Student: The target is a bacterial transglutaminase family protein.

Target sequence: MTEHLNPTPAIDSDHPAVRDFARAHDPGGSVRERAVALNLAVRDRIRYDPYRIDLSPQGMRASTALLQGHGWCVPKAVLLAAVARAAGIPARLGFADVKNHMSTEKLRQAMGGSDLFVWHGYTELWIDGAWRKATPAFNLSLCEKFGLLPLDFDGVHDSLYHPYDRAGQRHMEYVNQRGSFDDLPLEAIVRSFAEVYSDFGRHTPDGDFAADAARENTAG

Starting binder: QKAARVYAAAFLGDYIISNSRYQRDRLKREKPGASDDEREAIDDWVERAVDFAEDIVEKAINQ

The two are predicted to dock like this:
Amino acid sequence: MTEHLNPTPAIDSDHPAVRDFARAHDPGGSVRERAVALNLAVRDRIRYDPYRIDLSPQGMRASTALLQGHGWCVPKAVLLAAVARAAGIPARLGFADVKNHMSTEKLRQAMGGSDLFVWHGYTELWIDGAWRKATPAFNLSLCEKFGLLPLDFDGVHDSLYHPYDRAGQRHMEYVNQRGSFDDLPLEAIVRSFAEVYSDFGRHTPDGDFAADAARENTAG
Amino acid sequence: QKAARVYAAAFLGDYIISNSRYQRDRLKREKPGASDDEREAIDDWVERAVDFAEDIVEKAINQ
């Protein structure tokens, strides 16, 4: 268990800001209650921002996400792991490849023809004798702005991308479990992004037409 | 860096689209007697969600 409690280069749980954040949002009580509160704090106080990404080792540290106040799925999972460890809750990172069966053609073309999100990151927390998966990516204010259901974590059930289909994986499918890690496997993630997504942003007729039509504010 | 921006935007976009479609389908199951105005409003909301999802991905490409 100590390997899941110690600071690591990306999960810098000994950073003063991380320790202060953990203390500020730890309500005390059972491990489950504390883990739920820490997940909500990370989820909702660190904004999901896809425009501001830094894949350097420094940019992917837990303390960086905390101090800048924004991240995406991977650094927010890193931050939750760091905050949990600072609170004495064993934590590690989990990764899986996720396929969205309901993705639009335009989004797949933007992804270079891929409907696969490699290395989707989440946090595993040791609660009541089991590893529970938490996904703190999408903040409540973002969800409320668009009328979306936020992703809940109760400390008993895994919180994965199924908030809109709890009967099964009808919208999202975790198609390749990459396992659990005590620190961020950043080099592997960056290599996979370069290999799988080398054609990101390549011009396509559908993407350009949709953007032009939206900007022209259709007469209809 | 660009790949990661597009990845992060597309992942949010897929969540927005899937979540809005799920909520539309849930409302139709729970309220089968909804008025035509209520049904149109939900369909319009889903359409706006799709438009927003596609817009954020386009912006991530163009940074």
């Amino acid at each position: 268990m100590t390997e899941h409690l110690n600071p690591t280069p990306a999960i810098d749980s000994d950073h003063p800001a991380v320790r202060d954040f953990a203390r500020a949002h730890d309500p005390g009580g059972s491990v489950r209650e504390r883990a739920v509160a820490l997940n909500l704090a990370v989820r909702d106080r660190i904004r999901y921002d896809p425009y501001r990404i830094d894949l350097s080792p420094q940019g992917m540290r837990a303390s960086t996400a905390l101090l800048q106040g924004h991240g995406w799925c991977v650094p927010k999972a890193v931050l939750l792991a760091a905050v949990a460890r600072a609170a004495g809750i064993p934590a590690r990172l989990g990764f899986a490849d996720v396929k969205n069966h309901m993705s639009t053609e335009k989004l797949r073309q933007a992804m270079g023809g891929s409907d696969l999100f490699v290395w989707h990151g989440y946090t595993e927390l040791w609660i009541d004798g089991a590893w529970r998966k938490a996904t703190p990516a999408f903040n409540l204010s973002l969800c409320e702005k668009f009328g979306l259901l936020p992703l809940d974590f109760d400390g008993v059930h895994d919180s994965l991308y199924h908030p809109y289909d709890r009967a099964g994986q009808r919208h999202m499918e975790y198609v390749n479990q990459r396992g659990s890690f005590d620190d961020l496997p950043l080099e592997a993630i960056v290599r996979s992004f370069a290999e799988v997504y080398s054609d990101f942003g390549r011009h396509t007729p559908d993407g350009d037409f949709a953007a032009d039509a939206a900007r022209e504010n259709t007469a209809g | 860096q660009k790949a990661a921006r597009v990845y992060a935007a597309a992942f949010l976009g897929d969540y927005i689209i899937s979540n809005s479609r799920y909520q539309r389908d849930r409302l139709k199951r729970e309220k089968p007697g909804a008025s035509d105005d209520e049904r149109e409003a939900i369909d319009d909301w889903v359409e706006r969600a799709v438009d927003f999802a596609e817009d954020i991905v386009e912006k991530a490409i163009n940074q």

All structures and binding effects here come from computation, not measurement.

The first variant changes binder phenylalanine 11 to methionine and tyrosine 15 to phenylalanine. Phe11 touches target Val98, Phe117, His120, Phe138 and Tyr161, while Tyr15 meets target Phe138, Leu148 and Tyr161 and hydrogen-bonds to the Leu149 backbone. What happens?

Tutor: The pair is predicted to improve binding, so this becomes the parent, the design later variants build on. Met11 reaches target Cys73 and hydrogen-bonds through its backbone to Tyr161. Phe15 loses the Leu149 bond but adds target Cys143 and Leu151. Both may fit this largely nonpolar pocket better, though their effects cannot be separated.

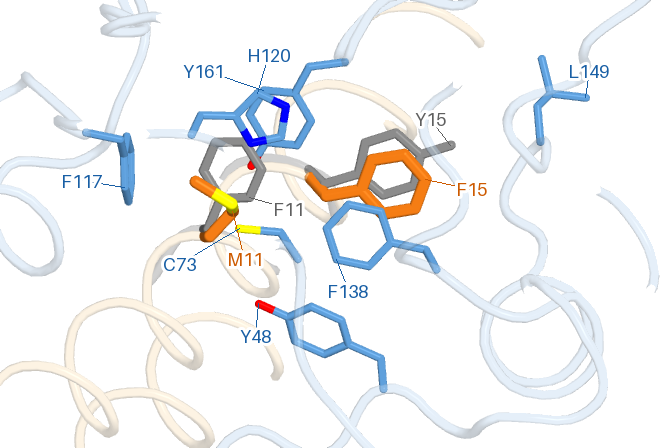
Phenylalanine 11 to methionine and tyrosine 15 to phenylalanine, with old side chains gray, new ones orange, and target residues including Cys73 and Tyr161 blue. Throughout, dashed lines are the polar contacts of just the one model drawn; a bond that most other predictions lack is treated as absent in the text.

Student: What about valine 6 to alanine with glutamine 23 to arginine? Val6 touches target Phe200; Gln23 meets target Leu149 and bonds to the Gly147 backbone.

Tutor: That is computed to be unfavorable. Ala6 leaves Phe200, and Arg23 keeps the bond but leaves Leu149. Lost nonpolar contact may be the cost.

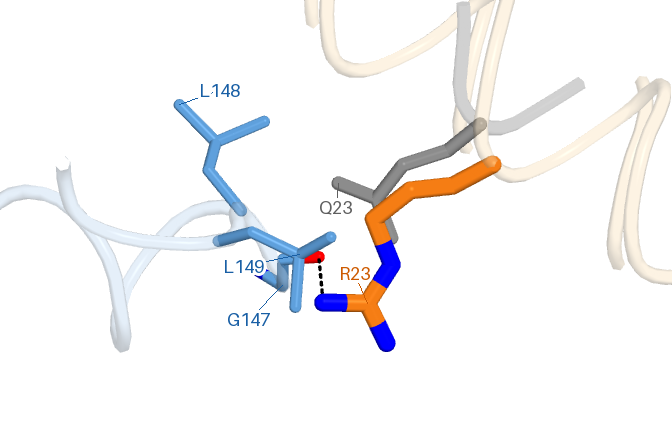
Glutamine 23 to arginine beside target Gly147, Leu148 and Leu149.

Student: And arginine 29 to lysine? Arg29 only grazes target Ala167.

Tutor: Predicted binding is essentially unchanged. Lys29 makes no lasting contact, suggesting a peripheral position. The parent stays.

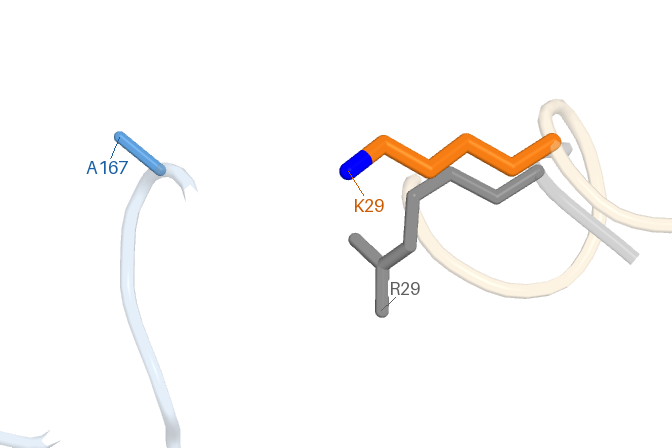
Arginine 29 to lysine near target Ala167.

Student: How does glutamine 1 to serine fare? Gln1 rests against target Leu55 and hydrogen-bonds to its backbone.

Tutor: This variant is expected to be a stronger binder and becomes the parent. Ser1 loses the bond and just brushes target Ile53 and Leu55, so the contacts do not explain the gain.

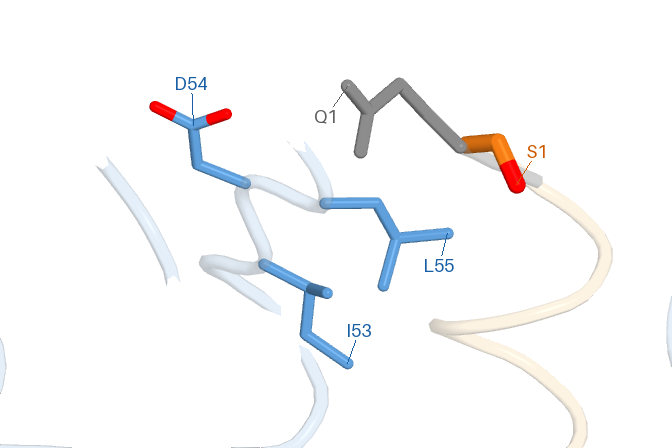
Glutamine 1 to serine near target Ile53, Asp54 and Leu55.

Student: At that lightly touching position, what about serine 1 to asparagine?

Tutor: It is computed to be neutral. Asn1 skims the same residues, and the parent keeps serine.

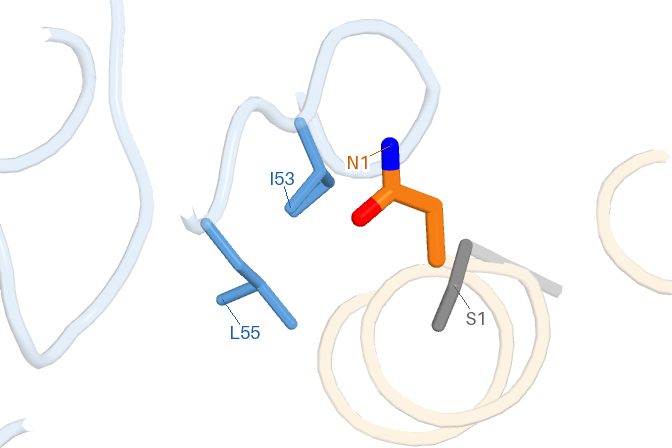
Serine 1 to asparagine near target Ile53 and Leu55.

Student: Next are arginine 21 to phenylalanine and valine 57 to serine. Arg21 bonds to the backbone of target Met102, and Val57 sits against target Leu107.

Tutor: Together they are predicted to impair binding. Phe21 touches target Met102 and Arg166 without that hydrogen bond, and small, polar Ser57 scarcely reaches Leu107. Either loss could matter.

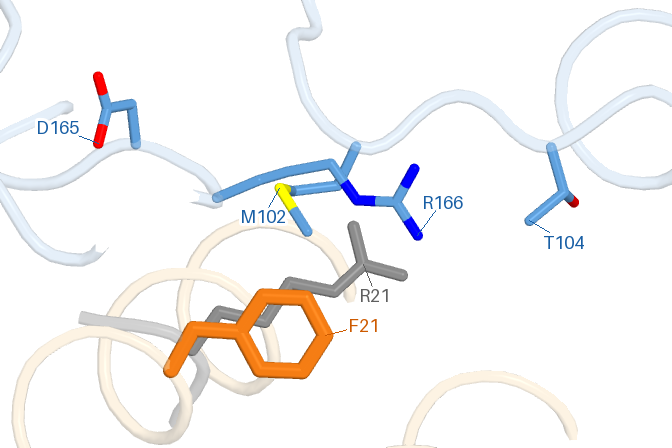
Arginine 21 to phenylalanine near target Met102 and Arg166.

Student: What of asparagine 19 to histidine with glutamate 54 to threonine? Asn19 bonds to the backbone of target Leu149; Glu54 bonds to target Thr104 and lies along Lys106 and Leu107.

Tutor: A weaker binder is expected. Both hydrogen bonds disappear, leaving His19 against target Leu148 and Thr54 against target Lys106. The original side chains probably place their polar groups better.

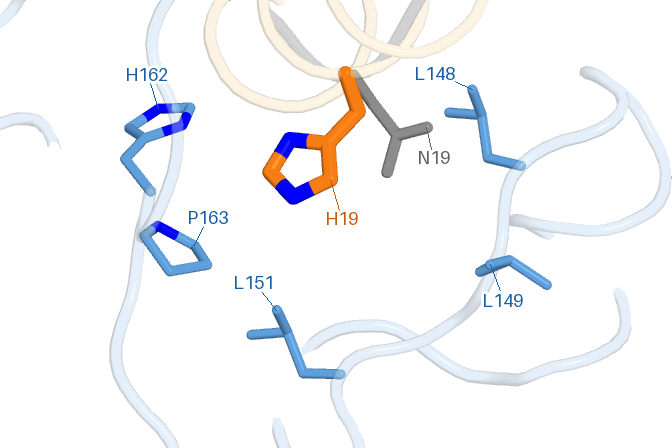
Asparagine 19 to histidine beside target Leu148 and Leu149.

Student: And methionine 11 to asparagine with phenylalanine 15 to aspartate, in the pocket lined by target Cys73, Phe117, Phe138 and Leu148?

Tutor: This is computed to be strongly unfavorable. Asn11 retains only Phe117, and Asp15 only Phe138. Short polar side chains probably underfill the pocket, and burying a charge there would be costly.

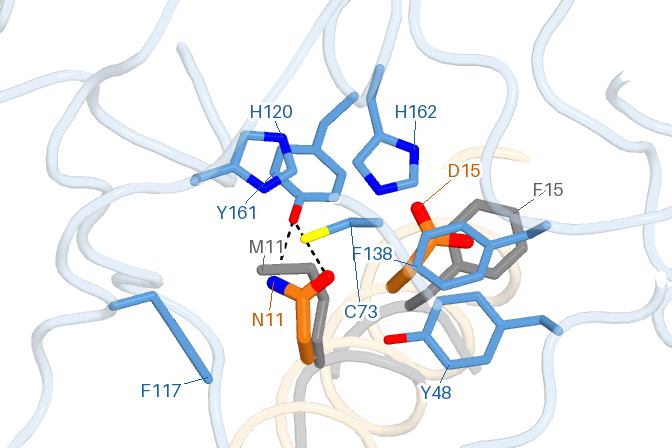
Methionine 11 to asparagine and phenylalanine 15 to aspartate among target Phe117, Phe138 and Tyr161.

Student: How about tyrosine 7 to leucine with isoleucine 16 to glutamine? Tyr7 sits among target Trp72, Phe117, Phe193 and Tyr197, bonding to the Val118 and His120 backbones. Ile16 touches target Leu148.

Tutor: The pair is predicted to impair binding. Leu7 loses those bonds and the Trp72 contact, while Gln16 puts an amide against target Phe146 and Leu148. Either may suit its surroundings poorly.

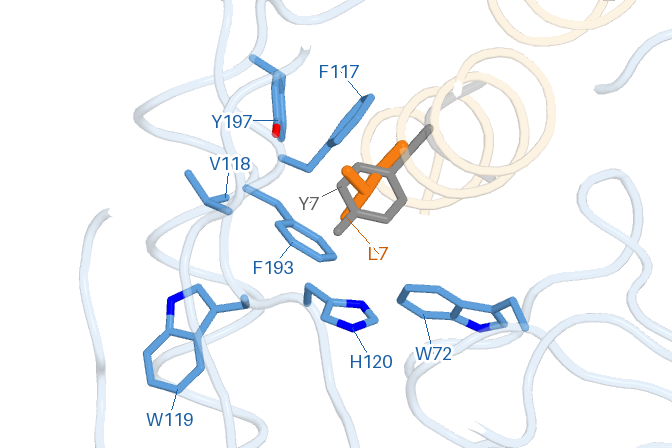
Tyrosine 7 to leucine among target Trp72, Val118 and His120.

Student: What about tryptophan 45 to phenylalanine with phenylalanine 52 to aspartate? They touch target Gly147 and Phe146, respectively.

Tutor: The combination is computed to be favorable and gives a new parent. Both positions keep their partners, and binder Ile56 now meets target Phe146. The second helix may settle better, but the contacts offer little explanation and single out neither replacement.

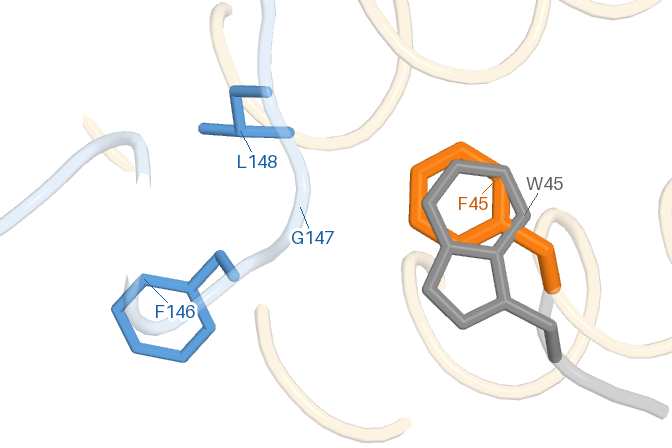
Tryptophan 45 to phenylalanine beside target Phe146, Gly147 and Leu148.

Student: And tyrosine 7 to phenylalanine with alanine 53 to isoleucine? Tyr7 makes those backbone bonds, and Ala53 grazes target Leu107.

Tutor: This is expected to be a much weaker binder. Phe7 keeps the ring contacts but has no hydroxyl for the bonds. Ile53 finds no steady partner, and binder Glu54 and Val57 lose target Leu107. The hydroxyl probably matters, although the bulkier Ile53 may share the blame.

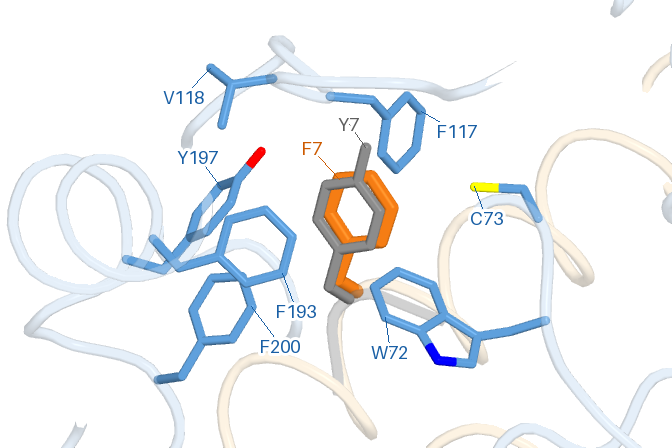
Tyrosine 7 to phenylalanine among target Trp72, Val118 and Tyr197.

Student: What follows from aspartate 25 to tyrosine with arginine 29 to serine? Asp25 has no stable contact, and Arg29 now brushes target Arg166.

Tutor: Predicted binding hardly moves, so the parent stands. Tyr25 reaches target Gly168, and Ser29 has no lasting partner. Both seem marginal to the interface.

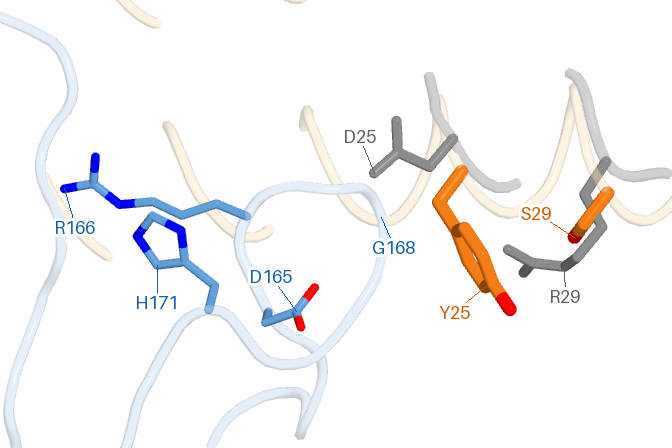
Aspartate 25 to tyrosine and arginine 29 to serine near target Arg166 and Gly168.

Student: How about tyrosine 7 to tryptophan, in its aromatic pocket, with glutamine 63 to valine, beside target Tyr51?

Tutor: They are computed to be neutral and are not kept. Val63 still touches Tyr51. Trp7 loses the bond to target His120 but keeps the one to Val118 and adds contact with Cys73. Unlike leucine or phenylalanine, it offers both a ring and a hydrogen-bond donor, which may explain the tolerance.

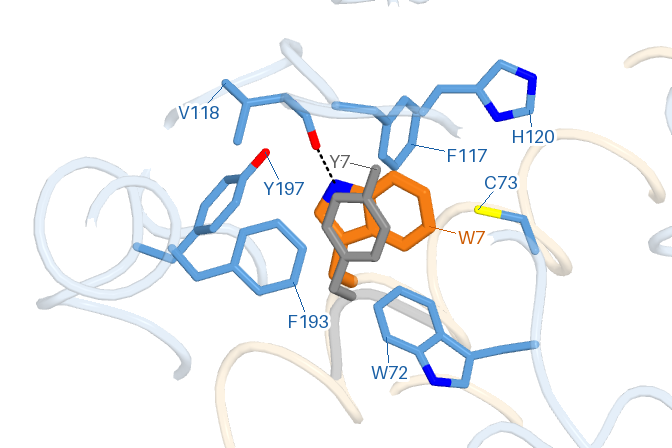
Tyrosine 7 to tryptophan among target Cys73, Val118 and His120.

Student: And glutamate 58 to glutamine with lysine 59 to phenylalanine? Glu58 forms a salt bridge with target Lys106; Lys59 lies against target Tyr51.

Tutor: Similar binding is expected, and the parent remains. Gln58 only skims Lys106, while Phe59 stays on Tyr51. The salt bridge appears dispensable, at least in this pairing.

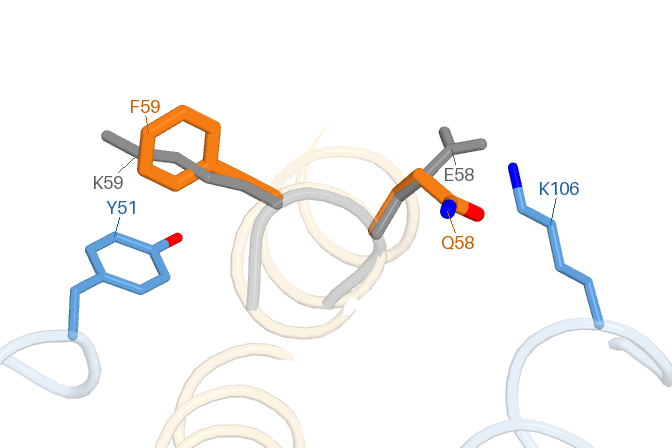
Glutamate 58 to glutamine and lysine 59 to phenylalanine with target Lys106 and Tyr51.

Student: What of arginine 5 to phenylalanine with arginine 21 to glutamine? Arg5 touches target Tyr51, and Arg21 now bonds to target Ser103.

Tutor: No real change is predicted, so neither is kept. Phe5 adds target Arg52 and Ile53, while Gln21 disengages. The effects may cancel, or both may be small.

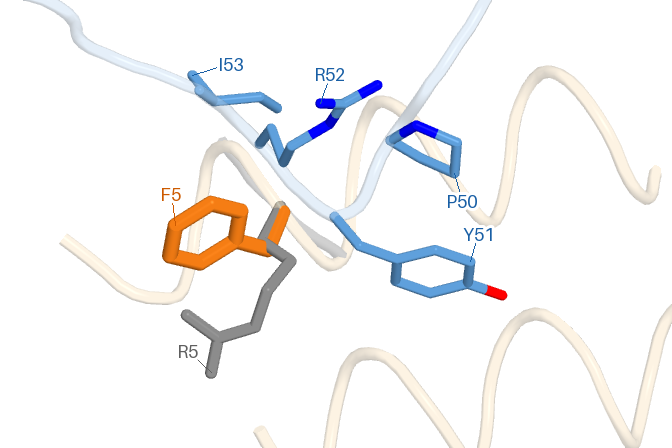
Arginine 5 to phenylalanine beside target Tyr51, Arg52 and Ile53.

Student: Next are alanine 4 to tyrosine and alanine 10 to serine. Ala4 meets target Ile53, Leu55 and Phe193; Ala10 meets target Met111 and Phe117.

Tutor: The computed effect is neutral, leaving the parent in place. Both keep the same neighbors, so position 4 apparently has room for a ring.

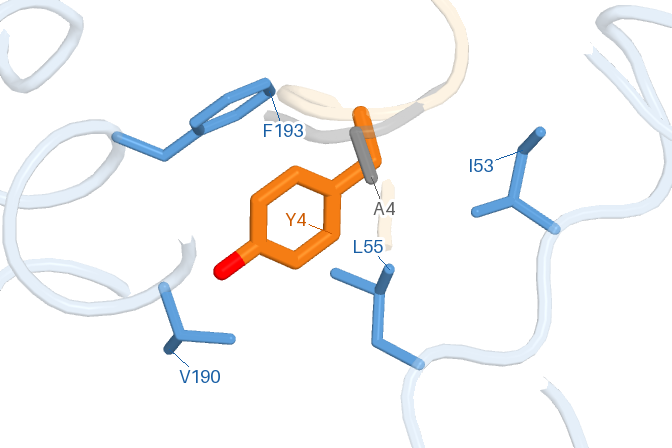
Alanine 4 to tyrosine among target Ile53, Leu55 and Phe193.

Student: And alanine 4 to leucine, on that same patch, with asparagine 19 to histidine, where Asn19 bonds to target Leu149?

Tutor: That is predicted to impair binding. Leu4 adds target Trp72, while His19 touches target Leu148 and Pro163 but loses the bond. Both His19 variants fare worse, which points toward that loss, though neither isolates it.

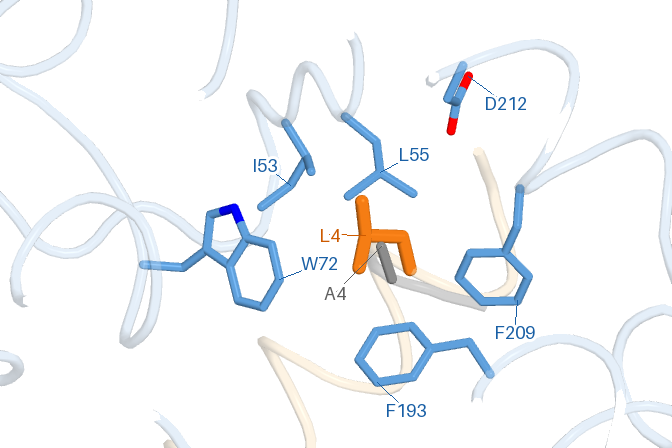
Alanine 4 to leucine among target Ile53, Leu55, Trp72 and Phe193.

Student: What about lysine 59 to glutamine, against target Tyr51?

Tutor: Binding is expected to stay about level, and the parent is retained. Gln59 touches Tyr51 just as lysine and phenylalanine do, so this contact seems undemanding.

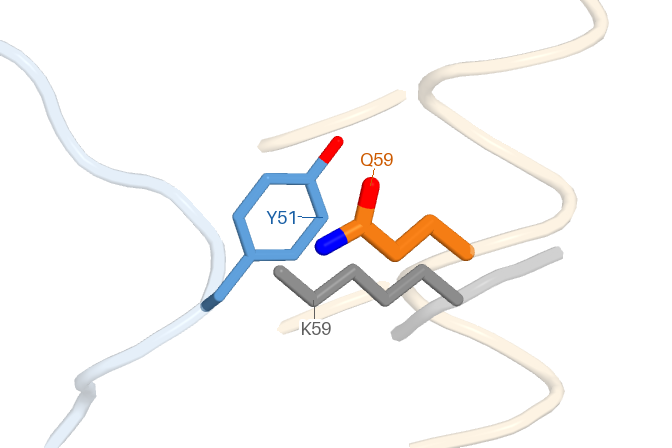
Lysine 59 to glutamine beside target Tyr51.

Student: Which design is best overall?

Tutor: The parent carrying Ser1, Met11, Phe15, Phe45 and Asp52. It is predicted to bind far better than the start, with a confidently modelled interface.

Its sequence: SKAARVYAAAMLGDFIISNSRYQRDRLKREKPGASDDEREAIDDFVERAVDDAEDIVEKAINQ

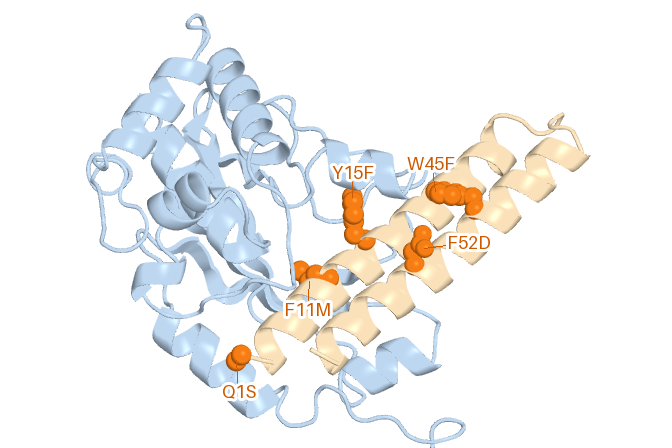
The whole final complex, with the target pale blue, the binder pale orange and side chains that differ from the start as orange spheres.

Student: What does this target want from a binder?

Tutor: The predictions favor an interface carried by the binder's first helix. Position 7 suits an aromatic side chain that can donate a hydrogen bond to the target backbone, either tyrosine or tryptophan. Positions 11 and 15 suit sizeable nonpolar residues, with methionine and phenylalanine the best pair tried, and position 19 suits asparagine, which reaches the backbone of target Leu149. Serine or asparagine serves at position 1. On the second helix, Phe45 with Asp52 is favored, while positions 25, 29 and 59 of the binder tolerate the replacements tried.

The predictions argue against short polar or charged residues at 11 and 15, losing the donor at 7, and histidine at 19. More tentatively, they favor keeping binder Val6, Gln23, Ala53, Glu54 and Val57. Most of this rests on paired replacements, so each position's share remains an inference.